# Mutating a minibinder against a Rieske iron-sulfur subunit

The target is the Rieske iron-sulfur subunit of the cytochrome bc1 complex from Actinomycetes.

Target sequence: MLGPSADVAVHSGKVYTTEQVVVTQPVAGSFKAFTSICTHKQCQVGSVENDQIICPCHGSRYSAVDGSVLKGPATLPLAPKTITVAAGKITLD

Starting binder, 89 residues: MSRAEAERMSPADMLRAVREMRREADEIKNGPKGGIREAIRSIERMAEIQLAIAQILRRRGIEDPKLEAEIQSTADYGSDVVDELKALQ

Structure prediction before any mutation:
């Protein structure tokens, strides 16, 4: 179990460092998950702002919707993760 | 080169462009011709083209893992050179 779904704001996200997952909510009630490991230099992504997942190391940005690269130096997308959101809890499958 | 030129590239053109940008980054690392700030801007402009090439390749549905890896390796190298140059400031 990652945590309560209430921890993830709309148009934002939460990084679960130990589990190496970032969970986003680009639309209310719609949760997405990706690896939180940046595809550039294997840094941990730091935040999700305005539906963009942001790596702090060199400024790569990824879509909170599908993990595609929005800004380099990364050129490969974030791999998706499967999660279950039920009873107000997020579980990593 | 420009994003518009990248849109017209074949995969063979893409590989040649990526390799040329790697050589340009290496030349900058070994002896920047202008100031450090201009050297950084040059590498960053190349990184924008490298991302554009990667995006175009995916949009076309071409699955070429070796080319994708070469694009990322070149972006990694440029990023390393930028880190080194910034440390000199």
């Amino acid at each position: 179990m990652l945590g309560p779904s209430a921890d993830v704001a709309v148009h934002s996200g939460k990084v679960y460092t130990t589990e190496q997952v970032v969970v986003t909510q680009p639309v209310a009630g719609s949760f997405k998950a990706f690896t939180s490991i940046c595809t550039h230099k294997q840094c941990q992504v730091g935040s999700v702002e305005n539906d963009q997942i942001i790596c702090p190391c060199h400024g790569s940005r990824y879509s909170a919707v599908d993990g595609s690269v929005l800004k380099g130096p990364a050129t490969l997308p974030l791999a998706p993760k499967t999660i279950t959101v039920a009873a107000g809890k997020i579980t990593l499958d | 080169m420009s994003r518009a030129e990248a849109e017209r590239m074949s995969p063979a053109d893409m590989l040649r462009a990526v390799r040329e940008m790697r050589r340009e980054a290496d030349e900058i690392k070994n002896g920047p011709k202008g100031g450090i700030r201009e050297a950084i801007r040059s590498i960053e402009r190349m990184a924008e083209i490298q991302l554009a090439i990667a995006q175009i390749l995916r949009r076309r549905g071409i699955e070429d893992p070796k080319l994708e890896a070469e694009i990322q390796s070149t972006a990694d190298y440029g990023s390393d050179v930028v880190d080194e140059l910034k440390a000199l400031q």

The site consists of target loops that carry Thr39 to Lys41, His58, and Val69 to Pro77. The binder faces them with helices 3 and 4.

All structures here are computed, and each mutation's effect is inferred from the modelled interface rather than measured. Every mutant is made from, and compared with, the best binder so far, called the reference.

## Leu51 to Val

What does a smaller hydrophobic residue do on helix 3?

Prediction: The mutation is deleterious. Leu51 rests against target Val69 and Lys71, whereas the mutant has no reliable docked position. Valine may be too short to fill that space in this sequence.

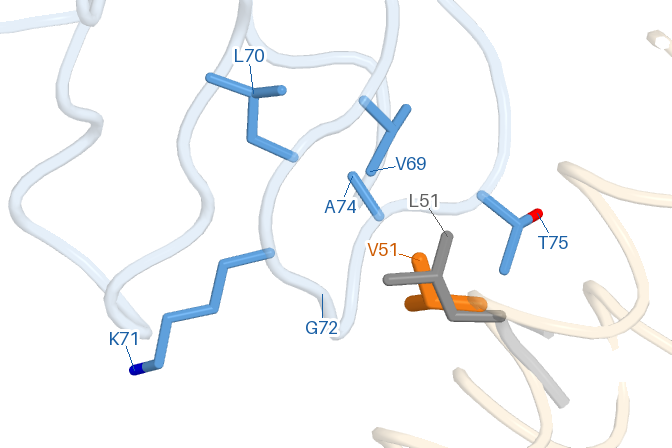
Leu51 to Val near target Val69 and Lys71, with the old side chain gray, the new one orange and target residues blue. Each close-up shows one of several predicted models, with close polar atoms joined by dashes; the text goes by what most predictions agree on, which may be fewer bonds.

## Arg58 to Glu, Glu68 to Tyr

How does a charge reversal fare alongside a new aromatic ring?

Prediction: The pair is strongly deleterious. Arg58 hydrogen-bonds to the backbone of target Thr75 and lies against target Pro77, while Glu68 only grazes target Leu76. The mutant cannot be placed with confidence. Glutamate cannot donate that hydrogen bond, though either mutation could be responsible.

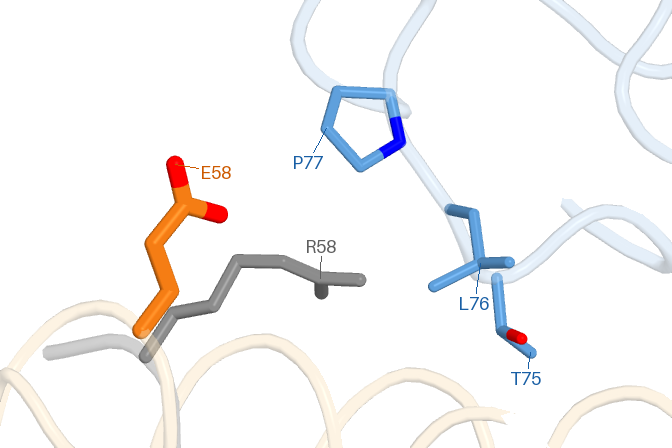
Arg58 to Glu beside target Thr75, Leu76 and Pro77.

## Arg58 to Glu, Gln72 to Arg, Asp76 to Asn, Asp80 to Thr

What follows from redistributing charge across both helices?

Prediction: The effect is strongly deleterious. In the reference, Gln72 and Arg58 hydrogen-bond to target Thr75, while Asp76 touches target Lys41 and Asp80 forms a salt bridge with it. No convincing complex remains, plausibly because these polar pairings are disrupted together.

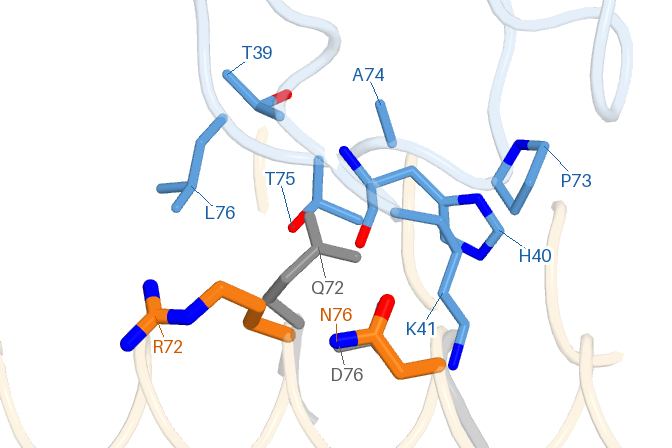
Gln72 to Arg and Asp76 to Asn, laid onto the reference pose near target Lys41 and Thr75.

## Leu51 to Ile, Asp76 to Glu, Ser79 to Leu, Asp83 to Pro

How does the binder respond to this set, mostly on helix 4?

Prediction: It is strongly deleterious. Ser79 and Asp83 hydrogen-bond to target His40 and His58, respectively, which their nonpolar replacements cannot do. Proline may also distort the helix, and the mutant's placement is uncertain.

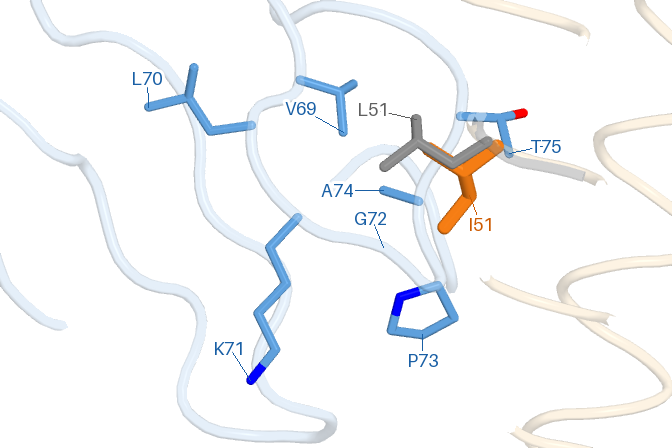
Leu51 to Ile, laid onto the reference pose near target Val69 and Lys71.

## Asp26 to Glu, Ala47 to Val, Leu51 to Val, Asp76 to Ser

What happens when Val51 comes with other mutations?

Prediction: The combination is beneficial and becomes the reference. Val47 reaches target Pro73, where alanine makes no steady contact, and position 51 shifts from target Val69 and Lys71 to Gly72 and Pro73. Ser76 gives up aspartate's contact with target Lys41, and position 26, on helix 2, stays off the interface.

Since Val51 alone is deleterious, its context matters. Added bulk one helical turn away at 47 may complement it, but no mutant isolates that effect.

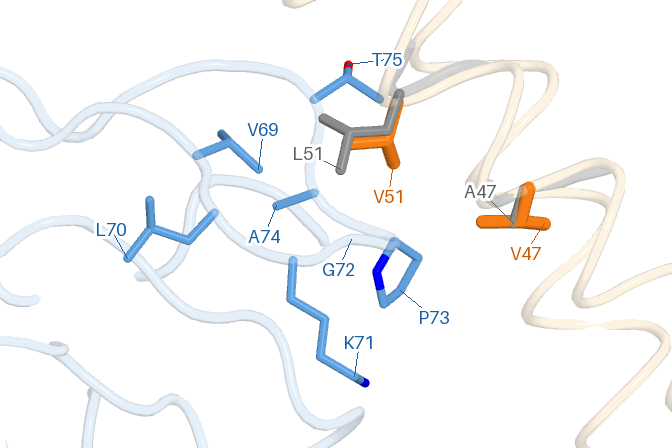
Leu51 to Val and Ala47 to Val beside target Gly72 and Pro73.

## Gln55 to Arg

What does a longer, positive side chain do here?

Prediction: Arginine is beneficial, and this mutant is the new reference. Like glutamine, it hydrogen-bonds to the backbone of target Val69. Elsewhere, binder Glu48 gains a hydrogen bond to the backbone of target Gly72, and binder Glu68 settles against target Leu76, suggesting a better overall fit.

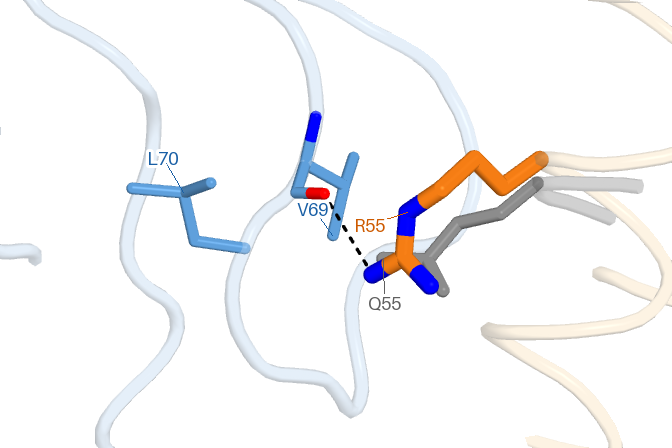
Gln55 to Arg beside target Val69 and Leu70.

## Ile71 to Val, Asp83 to Glu

How do two conservative mutations on helix 4 fare?

Prediction: They are strongly deleterious. Val71 keeps isoleucine's contact with target Thr75, and Glu83 hydrogen-bonds to target His58, which Asp83 only skims in the reference. These local contacts do not explain the result, but binder Glu48 and Glu68 lose theirs, so the binder may sit differently.

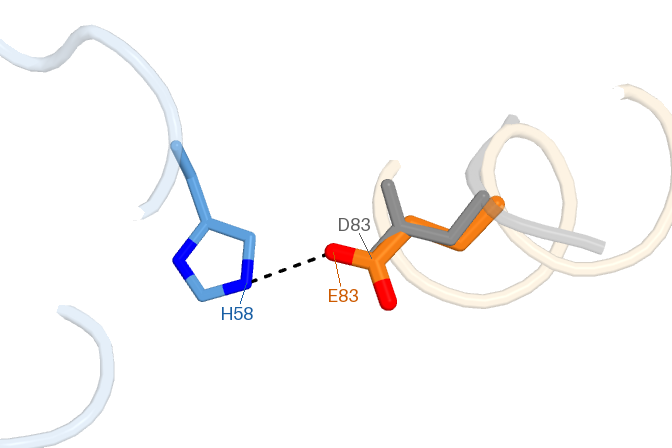
Asp83 to Glu beside target His58.

## Val51 to Phe, Arg55 to Gln, Gln72 to Glu, Ala75 to Ile

What comes of more bulk and a more negative charge?

Prediction: The result is strongly deleterious. Val51 and Ala75 lie just within reach of the loop around target Thr75, so larger side chains may crowd it. The mutant also gives up Arg55 and has no dependable binding arrangement.

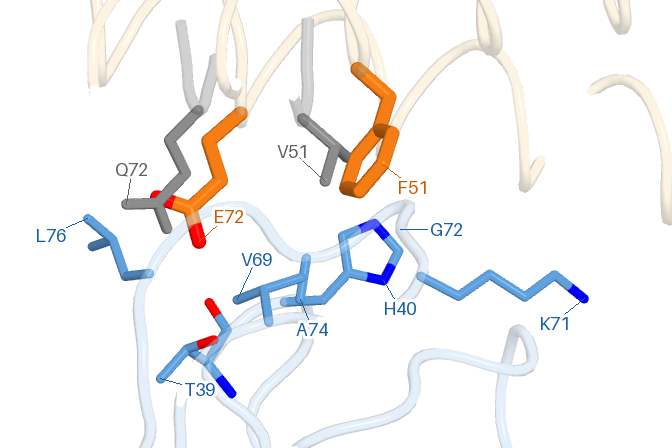
Val51 to Phe and Gln72 to Glu near target His40, Val69 and Ala74.

## Glu48 to Arg, Arg55 to Phe

What if helix 3 carries its arginine at 48, with a ring at 55?

Prediction: This is strongly deleterious. Both positions lose their hydrogen bonds to the target backbone, at Gly72 and Val69, and neither new residue makes steady contact. A new hydrogen bond from binder Ser76 to target His40 apparently cannot compensate.

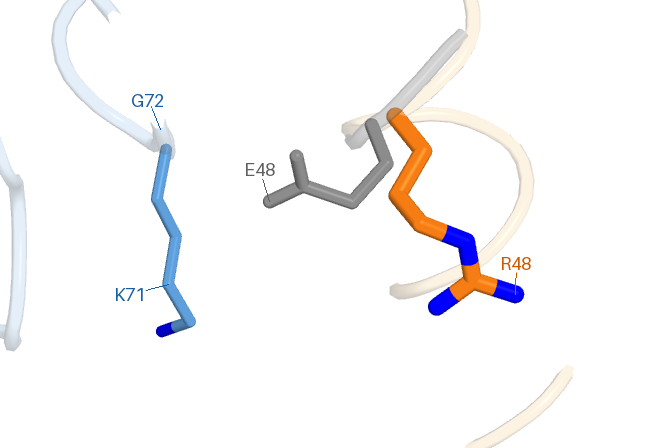
Glu48 to Arg near target Lys71 and Gly72.

## Arg58 to Lys, Asp80 to Glu

What happens when shapes change and charges stay?

Prediction: The mutations are strongly deleterious together. Arg58 lies against target Pro77 and Asp80 pairs with target Lys41, but the mutant does not dock convincingly. Geometry probably matters at one or both positions.

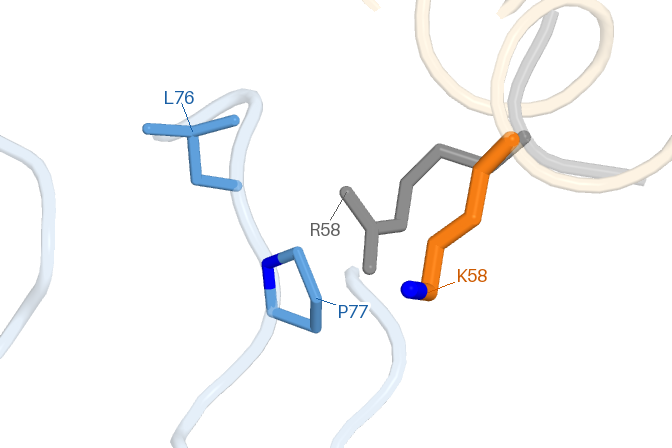
Arg58 to Lys near target Leu76 and Pro77.

## Arg58 to Trp, Asp80 to Gln

How do uncharged residues fare at the same positions?

Prediction: These too are strongly deleterious, leaving no well-defined complex. Glutamine cannot form the salt bridge to target Lys41, and tryptophan may be too bulky beside target Pro77.

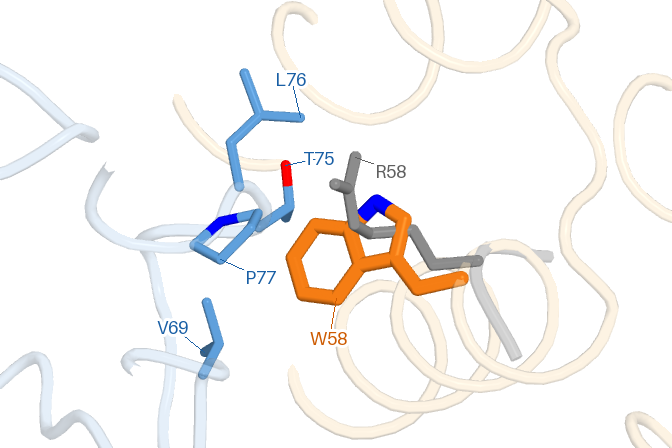
Arg58 to Trp, laid onto the reference pose near target Thr75 and Pro77.

## Ile53 to Phe

What does an aromatic residue do at this helix 3 position?

Prediction: Phenylalanine is deleterious. Neither residue steadily touches the target, and binder Val51 even regains contact with target Gly72. The contacts offer no explanation, though the ring might disturb the binder's own packing.

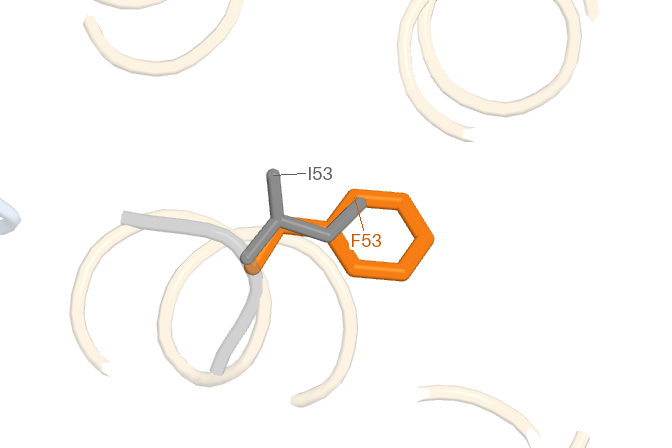
Ile53 to Phe, with no target residue close enough to draw.

## Val47 to Phe, Arg58 to Asp, Glu68 to Tyr, Ile71 to Lys

What is the effect of new rings and charges on both helices?

Prediction: The set is strongly deleterious. The original residues lean on target Pro73, Pro77, Leu76 and Thr75, respectively, and the mutant lacks a reliable placement. Changing size or charge all along this loop probably spoils the fit.

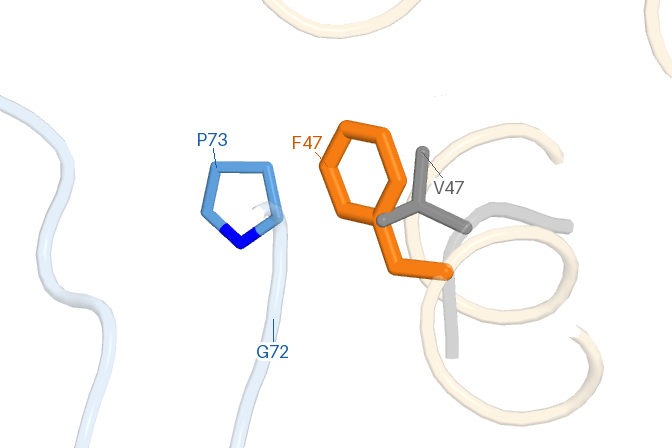
Val47 to Phe near target Gly72 and Pro73.

## Glu48 to Gln, Arg55 to Gly, Glu68 to Asp, Ser76 to Leu

How does this mix of shorter and less polar residues fare?

Prediction: It is strongly deleterious. Gln48 keeps the hydrogen bond to target Gly72, but Gly55 loses target Val69 and Asp68 loses target Leu76. Binder Ala54 and Ile71 leave target Thr75, and the new leucine hardly meets the target. These losses seem to outweigh added contacts at binder Val51 and Ser79.

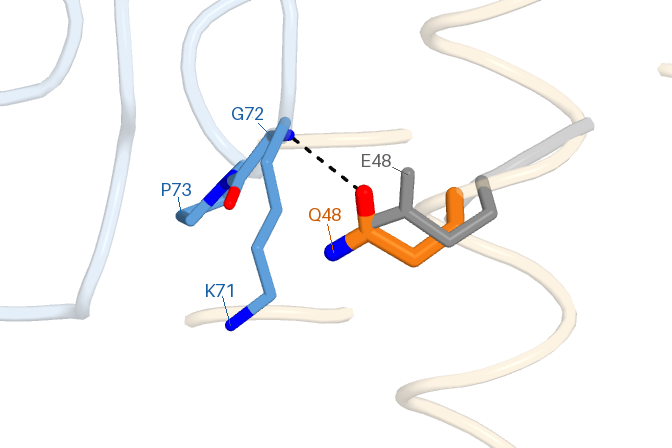
Glu48 to Gln beside target Lys71, Gly72 and Pro73.

## Arg55 to Gln, Ser76 to Asp

What if two starting residues return?

Prediction: The reversion is strongly deleterious. Gln55 still bonds to the backbone of target Val69, and Asp76, like serine, only brushes the target. However, the binder Glu48 and Glu68 contacts that accompany Arg55 disappear, consistent with arginine influencing the wider fit.

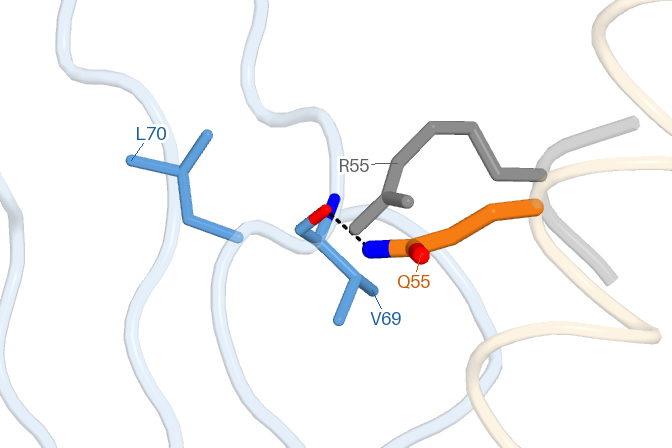
Arg55 to Gln beside target Val69 and Leu70.

## Ser42 to Thr, Arg58 to His

What do an extra methyl group and an imidazole ring do on helix 3?

Prediction: The pair is beneficial and is carried forward. Position 42 makes no steady target contact either way, and binder His58 touches target Pro77 more lightly than arginine does. Binder Val51 now nestles against target Gly72 and Pro73, and Arg55 adds a hydrogen bond to the backbone of target Leu70, although Glu48 loses its bond. Compact histidine may let the helix settle, but neither mutation is tested alone.

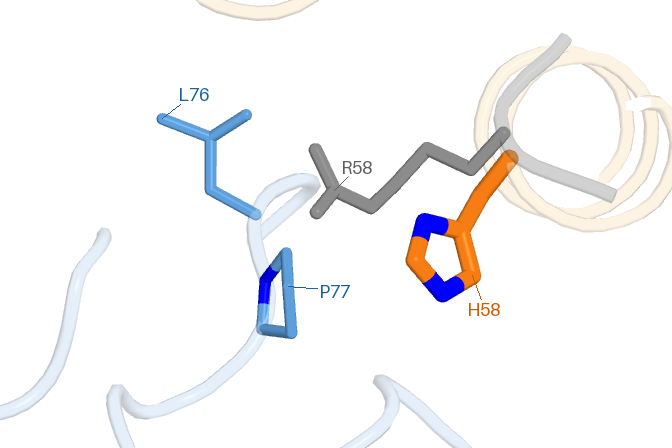
Arg58 to His near target Leu76 and Pro77.

## What this target wants

That last mutant is the best overall, and is predicted to be far better than the start.

Final binder: MSRAEAERMSPADMLRAVREMRREAEEIKNGPKGGIREAIRTIERMVEIQVAIARILHRRGIEDPKLEAEIQSTASYGSDVVDELKALQ

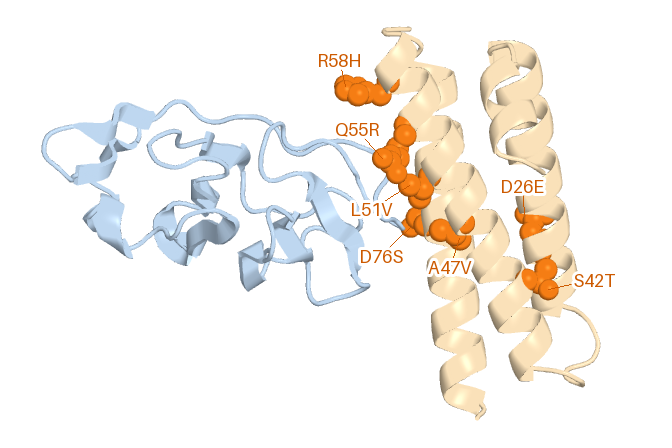
The whole final complex, with the target pale blue, the binder pale orange and side chains that differ from the start as orange spheres.

The predictions favor modestly sized side chains against the target's central loop. Binder Val47, Val51 and Ser79 meet target Pro73, while binder Ala54 and Ile71 meet target Thr75. Nearby, binder Gln72 rests on target Leu76.

Around this patch they favor specific polar partners: Arg55 for the backbone of target Val69 and Leu70, Ser76 and Asp80 for target Lys41, and Asp83 for target His58. At binder position 58, histidine paired with Thr42 is preferred.

They disfavor phenylalanine at binder position 53 and the loss of Arg55. Mutants with large rings at 47 or 51, proline in helix 4, or a replacement for Asp80 also fare poorly, although those warnings come from combined mutations. Even substitutions that preserve charge deserve caution.